Our target is a bacterial inorganic diphosphatase, an enzyme that splits pyrophosphate into phosphate.

Here is its sequence: MNIPSKYWDFLTRLVTGSEIVIDRPKGSAHPRYPDFVYPLDYGYLKNTRSSDGDEVDVWLGSLNDKNINGIICTADIEDRDVEIKLLLGCTIEEIVMIIDIHNQGTQAAFFIAH

And here is our starting minibinder, 64 residues long: LKPPLYGFNISQLRRGIAFIRAKLADKRRPPSPELREQWEIFLRDVEAVLQQKVDAGFGPNDNQ

The predicted pose of the binder on its target:
């Protein structure tokens, strides 16, 4: 697994240069799947762009230092989309939870550790 | 070396490994084969970092 260090450096610059906006706070319900309750803050990097034209999504963990733990690459056959999401400041336990979340139902994913 | 996992101290790494192993062994809610594979890949990454820190002589709470 040979992700170049420049890729991680540029992601870090996007994170540090962007406002993190939490629109799905920990404890809130998913708007379409109300049985799903967000176990961590979920949101996006303001003024960034992903492949679908929306901002880059982030999971925000419980650690004070919001370093990039890695990325999770998702494919969703119901929504018909492929996305990359950043994991910031997550404990190992939180990373395990996020991997589980993104491998349920019509979604498959893999995590790449920074 | 992978910087964010290397940012965890030995105590955090050991706790994380125990947590992952417990999830993999859960017979009431066993992971699907695909989820098991992803958790096993992550477990190996965490174990490798733990071993590196142990070999380097870090104490359990040594970090930064």
């Amino acid at each position: 697994m040979n992700i170049p260090s420049k890729y991680w450096d540029f992601l870090t610059r996007l994170v540090t240069g962007s406002e993190i906006v939490i629109d799905r706070p920990k404890g809130s319900a998913h708007p379409r799947y109300p049985d799903f309750v967000y176990p961590l803050d979920y949101g996006y990097l303001k003024n960034t762009r992903s492949s679908d034209g929306d901002e880059v999504d982030v999971w925000l963990g419980s650690l004070n230092d919001k370093n990039i733990n890695g990325i999770i690459c998702t494919a969703d056959i119901e929504d018909r989309d492929v996305e990359i999401k950043l994991l910031l400041g997550c404990t190992i336990e939180e990373i395990v939870m996020i991997i589980d979340i993104h491998n349920q139902g019509t979604q498959a994913a893999f995590f790449i550790a920074h | 070396l992978k910087p964010p996992l290397y940012g965890f101290n030995i105590s955090q790494l050991r706790r994380g490994i125990a947590f992952i192993r417990a999830k993999l062994a859960d017979k009431r809610r066993p992971p699907s084969p695909e989820l098991r594979e992803q958790w096993e890949i992550f477990l190996r990454d965490v174990e490798a970092v733990l071993q590196q820190k142990v070999d380097a002589g870090f104490g359990p709470n040594d970090n930064q």

The site centres on a target helix carrying hydrophobic Ile92, Ile95, Val96 and Ile99 alongside acidic Glu93 and Asp100, and extends onto neighbouring strands and loops. All the structures and outcomes here are computed rather than measured, so take them as plausible but untested. We compare each substitution with the baseline, the best design so far.

## Trial 1: p.Gly16Tyr

We begin in the binder's second helix, where Gly16 grazes target Ile92 and Glu93. Following p.Gly16Tyr, the binder is predicted to bind far less tightly. Tyrosine rests against both residues, but binder Phe8 loses target Leu63 and Thr91. Probably there is too little room here, and the ring shifts the interface.

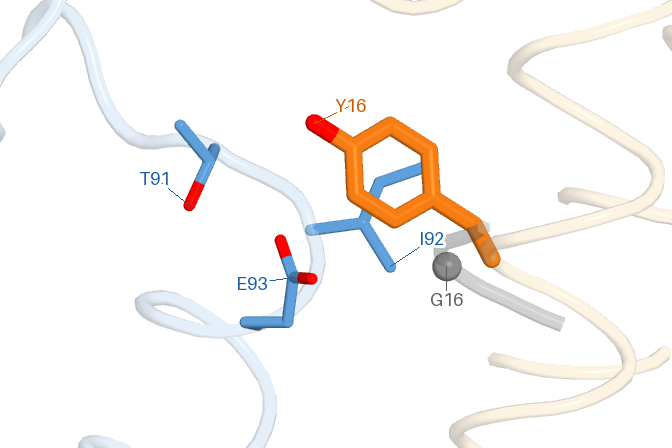
Here is p.Gly16Tyr beside target Thr91, Ile92 and Glu93, with the old residue gray, the new one orange and the target blue. Throughout, dashed lines are the polar contacts of just the one model drawn; some don't hold up in repeat predictions, and the text doesn't count them.

## Trial 2: p.Gln52Glu

Gln52, in the binder's third helix, makes no lasting contact with the target. Swapping in p.Gln52Glu is expected to leave an about equally good binder. Glutamate finds no partner either, which likely explains why its charge matters little.

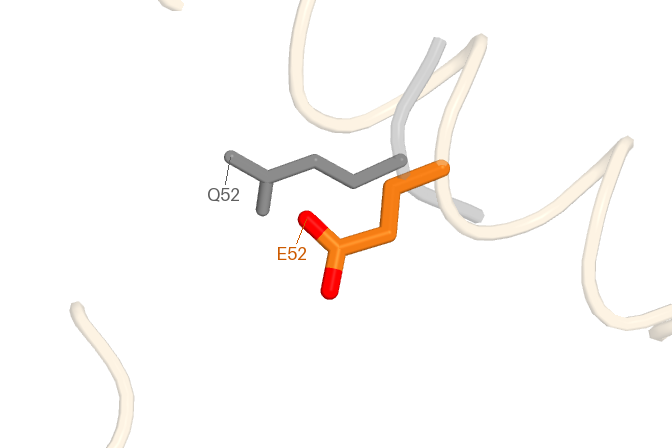
This is p.Gln52Glu, with no target residue near enough to draw.

## Trial 3: p.Ile20Asn

Here we examine p.Ile20Asn, replacing a second-helix residue that lies against target Ile92 and Val96. Predicted binding is greatly diminished. Asparagine only brushes Val96, and its polar amide is presumably a poor match for this hydrophobic patch.

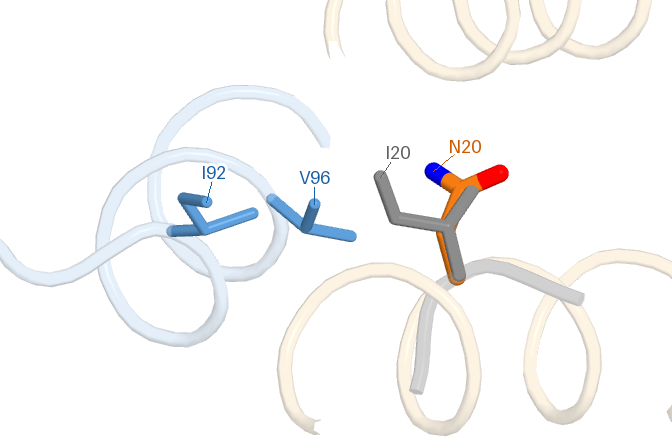
We see p.Ile20Asn with target Ile92 and Val96.

## Trial 4: p.Phe42Ser

From the binder's third helix, Phe42 reaches target Ile92, Ile95, Val96, Ile99 and Phe111. In the calculations, p.Phe42Ser appears to compromise binding severely. Serine keeps none of these contacts, suggesting that we have hollowed out the hydrophobic centre of the interface.

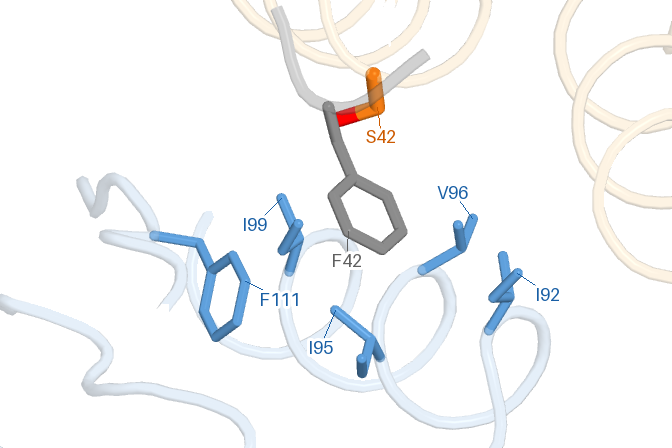
Target Ile92, Ile95, Val96, Ile99 and Phe111 appear with p.Phe42Ser.

## Trial 5: p.Gly16Lys

We return to binder Gly16, just touching target Ile92 and Glu93. Following p.Gly16Lys, the binder is expected to hold far less tightly. You might hope for a salt bridge to Glu93, but no reliable bound arrangement emerges. As with tyrosine, crowding is a plausible cause.

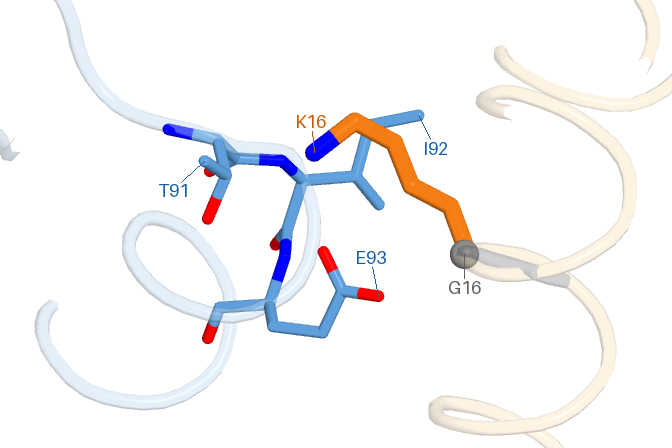
Here p.Gly16Lys is laid onto the baseline's pose, beside target Thr91, Ile92 and Glu93.

## Trial 6: p.Ile20Lys

Binder Ile20, remember, covers target Ile92 and Val96. Swapping in p.Ile20Lys leaves a much weaker binder by prediction. Its placement is too uncertain to read contacts from, but burying a charge against those hydrocarbon side chains would likely be costly.

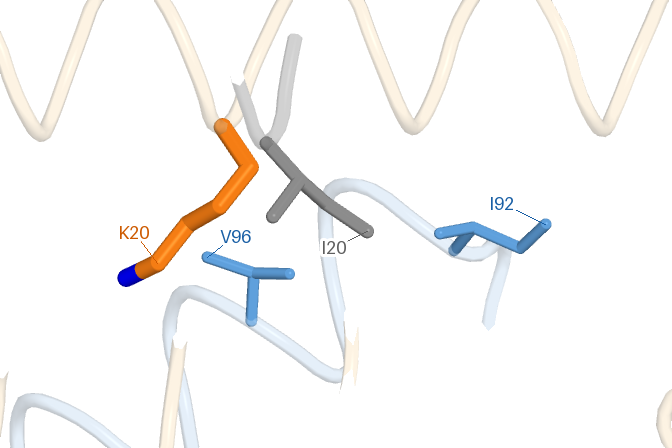
This view shows p.Ile20Lys with target Ile92 and Val96.

## Trial 7: p.Leu35Ile

Now consider p.Leu35Ile in the binder's third helix, where leucine meets target Ile99 and Asp100. Modelled binding is essentially unaffected, and we keep leucine. Isoleucine settles against target Asp100 and Asn103, so a similar hydrophobic side chain apparently serves despite the shifted contacts.

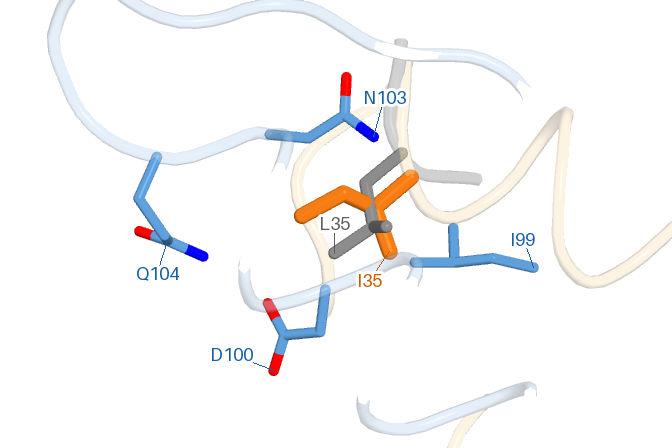
We see p.Leu35Ile near target Ile99, Asp100, Asn103 and Gln104.

## Trial 8: p.Leu35Asn

We stay with binder Leu35 and its target partners, Ile99 and Asp100. By prediction, p.Leu35Asn appears to compromise binding. Asparagine hydrogen-bonds to Asp100 but gives up Ile99. The new bond probably fails to repay the lost hydrophobic packing.

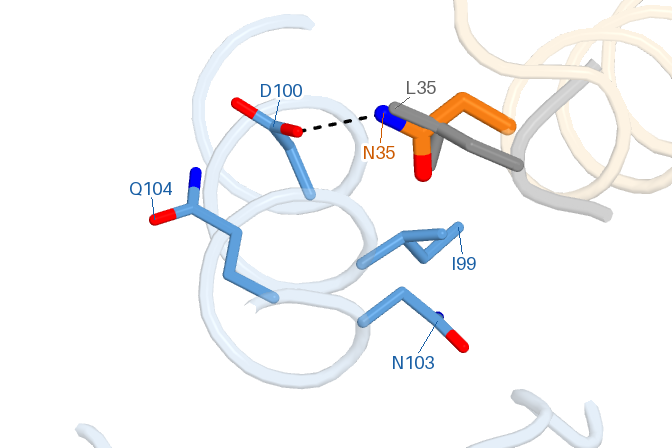
Here is p.Leu35Asn with target Ile99, Asp100, Asn103 and Gln104.

## Trial 9: p.Trp39Lys

One turn along, binder Trp39 lies across target Val96, Ile99 and Asp100, and hydrogen-bonds to the Val96 backbone. Following p.Trp39Lys, the binder is predicted to bind about as tightly as the baseline, which stays. Lysine trades those contacts for a salt bridge to Asp100, and binder Lys23 forms one too. These attractions may offset the missing ring.

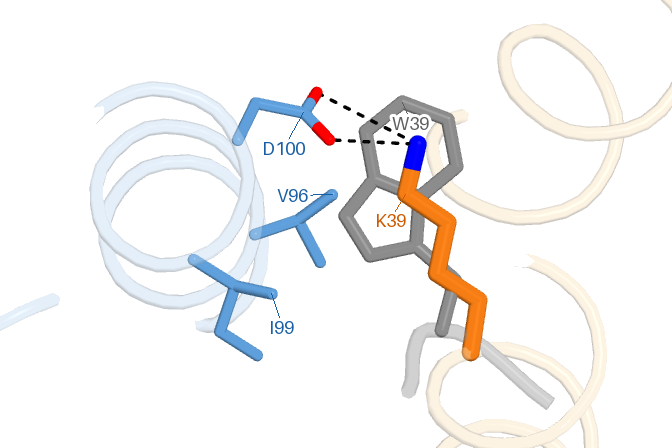
Target Val96, Ile99 and Asp100 appear beside p.Trp39Lys.

## Trial 10: p.Leu35Lys

What about lysine in place of binder Leu35, against target Ile99 and Asp100? Swapping in p.Leu35Lys is expected to leave a far weaker binder. Lysine does form a salt bridge with Asp100, but no longer touches Ile99. Taken with isoleucine and asparagine, this suggests the position prefers a nonpolar side chain, perhaps because polar groups must shed water to sit here.

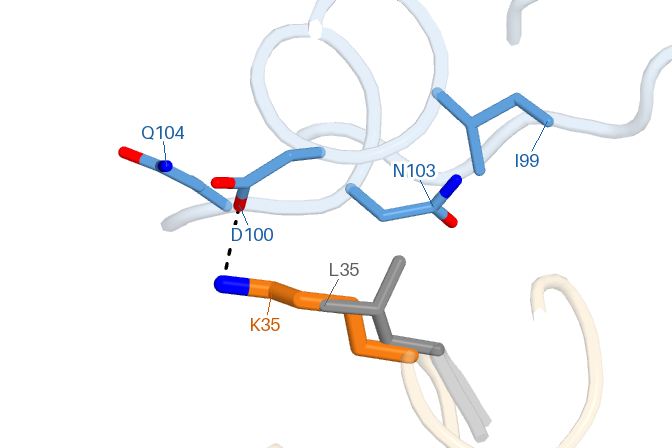
This is p.Leu35Lys near target Ile99, Asp100, Asn103 and Gln104.

## Trial 11: p.Phe42Ala

Next we examine p.Phe42Ala, removing the ring that meets target Ile92, Ile95, Val96, Ile99 and Phe111. Computed binding is diminished. Like serine, alanine makes no steady contact and seems too short to fill the space. Its penalty is milder, possibly because it is nonpolar.

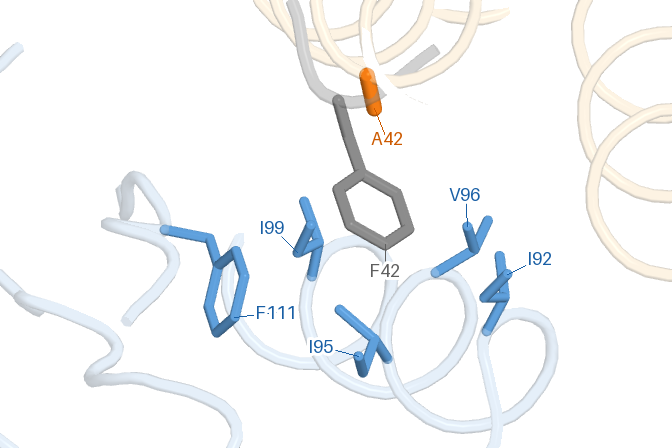
We see p.Phe42Ala with target Ile92, Ile95, Val96, Ile99 and Phe111.

## Trial 12: p.Phe19Ser

Phe19, in the binder's second helix, leans on target Glu93 and Val96. In the calculations, p.Phe19Ser appears to boost binding greatly, and it becomes our baseline.

Serine keeps only the Glu93 contact. Meanwhile, binder Lys23 settles onto target Val96 and Asp100, forming a salt bridge with the latter, although binder Ile20 and Leu35 loosen from target Val96 and Ile99, respectively. Removing the ring may let the helix seat better. The bridge alone is unlikely to be the whole story, since it also appears in both Phe42 variants.

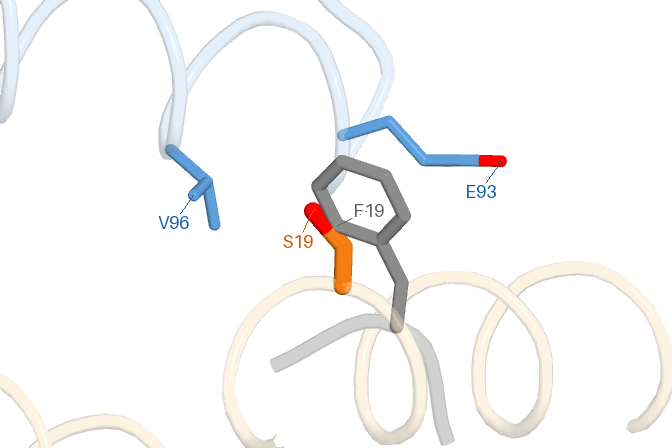
Here is p.Phe19Ser beside target Glu93 and Val96.

## Trial 13: p.Trp39Phe

With Ser19 in place, binder Trp39 still covers target Val96, Ile99 and Asp100. Following p.Trp39Phe, predicted binding is about as tight as before, and tryptophan stays. Phenylalanine reaches the same residues, so the smaller ring seems sufficient.

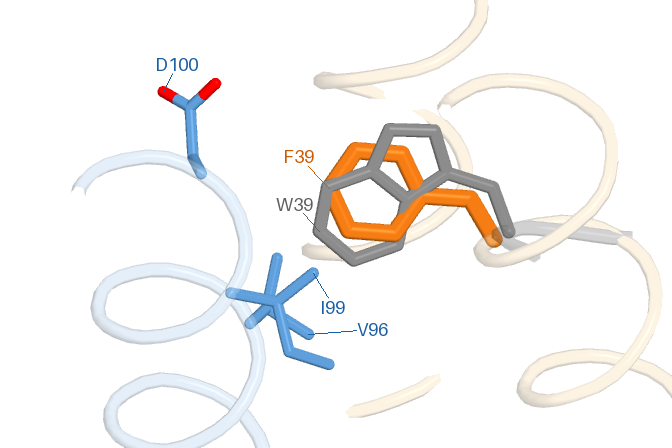
This view shows p.Trp39Phe with target Val96, Ile99 and Asp100.

## Trial 14: p.Arg15Glu

Arg15, in the binder's second helix, forms a salt bridge with target Glu93. Swapping in p.Arg15Glu is predicted to leave a weaker binder. Two negative charges now sit close together, so repulsion likely replaces attraction.

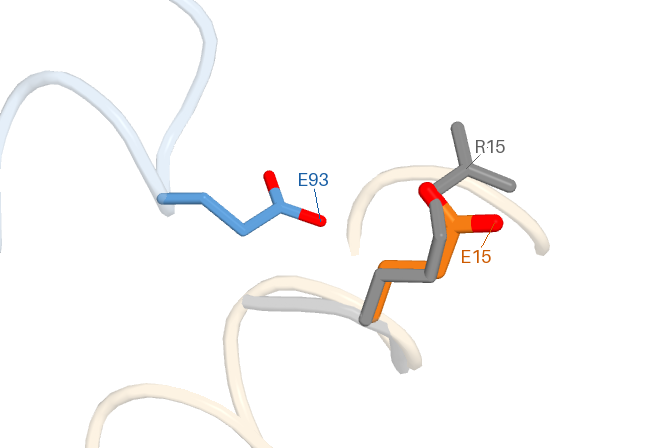
Target Glu93 appears beside p.Arg15Glu.

## Trial 15: p.Ile20Arg

Now take p.Ile20Arg, on a baseline where binder Ile20 only skims target Ile92 and Val96. Modelled binding is sharply diminished. We have no trustworthy pose to inspect, but asparagine, lysine and arginine together suggest that this patch tolerates polar groups poorly.

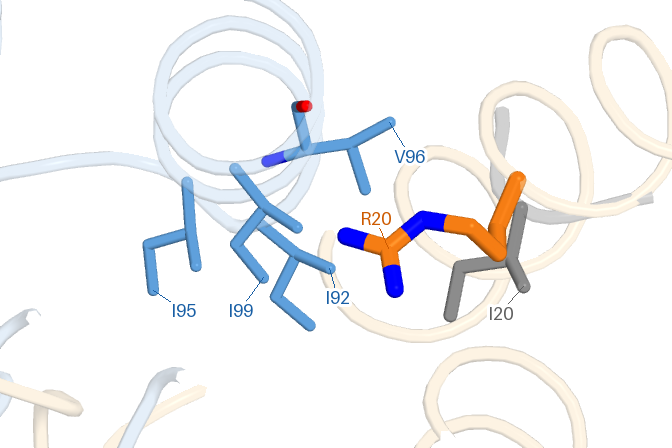
Here p.Ile20Arg is laid onto the baseline's pose, with target Ile92, Ile95, Val96 and Ile99.

## Trial 16: p.Pro4Met

In the baseline's first helix, Pro4 touches only target His114. By prediction, p.Pro4Met appears to boost binding, and we carry it forward.

Methionine reaches target Asn69, Ile95, Phe111, Ala113 and His114, and its backbone hydrogen-bonds to that of His114. Binder Lys2 and Pro3 gain contacts with target Ala113 and His114, respectively, while binder Ile20 regains target Val96. The longer, flexible side chain probably fills space that proline cannot, and removing proline's ring may free the backbone to pair.

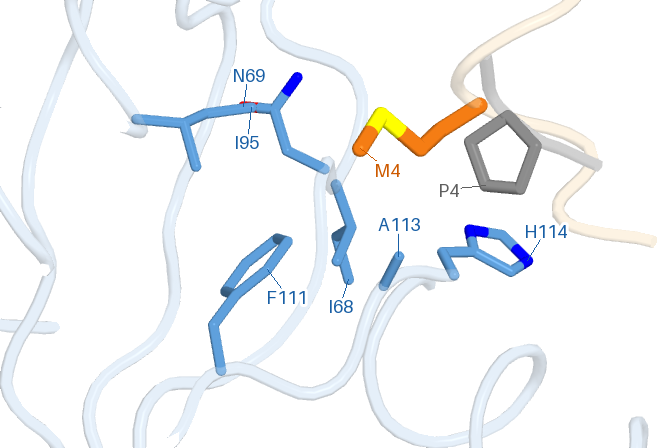
We see p.Pro4Met with target Ile68, Asn69, Ile95, Phe111, Ala113 and His114.

## Trial 17: p.Arg29Lys

Here we examine p.Arg29Lys in a binder loop, where arginine forms a salt bridge with target Asp100 and touches target Gln104. Predicted binding is practically unaffected, so arginine stays. Lysine keeps the bridge and loses Gln104, suggesting that the latter contact adds little.

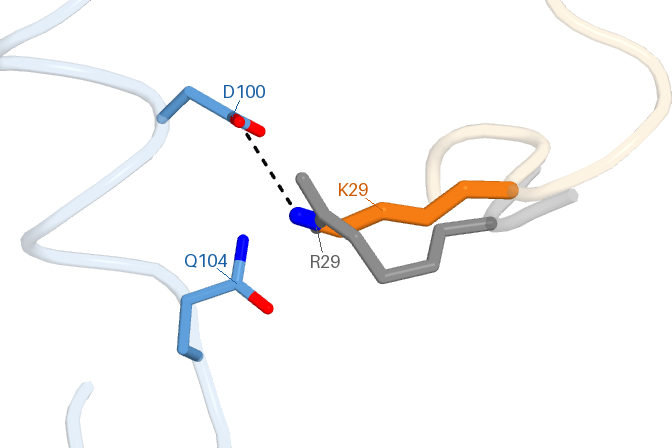
This is p.Arg29Lys beside target Asp100 and Gln104.

## The design and its interface

Our best design carries p.Phe19Ser and p.Pro4Met, and is predicted to bind far better than the start.

Here is its sequence: LKPMLYGFNISQLRRGIASIRAKLADKRRPPSPELREQWEIFLRDVEAVLQQKVDAGFGPNDNQ

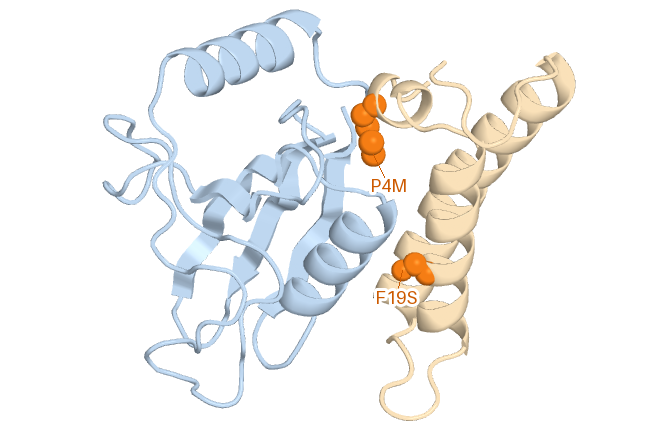
The whole complex shows the target in pale blue and the binder in pale orange, with the side chains from p.Pro4Met and p.Phe19Ser as orange spheres.

So what does this target want? The predictions favor hydrophobic cover for its helix: a large ring at binder position 42, isoleucine at 20, and leucine or isoleucine at 35. Position 39 is more forgiving, accepting tryptophan, phenylalanine or a lysine that pairs with target Asp100.

Around that centre, they favor methionine at binder position 4, reaching toward target Phe111 and Ala113, and small residues on the second helix, glycine at 16 and serine at 19. Positive charges complete the picture, with binder Arg15 facing target Glu93, and binder Lys23 and either arginine or lysine at 29 facing target Asp100.

They argue against bulk at binder positions 16 and 19, a small residue at 42, negative charge at 15, and polar or charged side chains at 20 and 35, even when position 35 gains a hydrogen bond or salt bridge in return.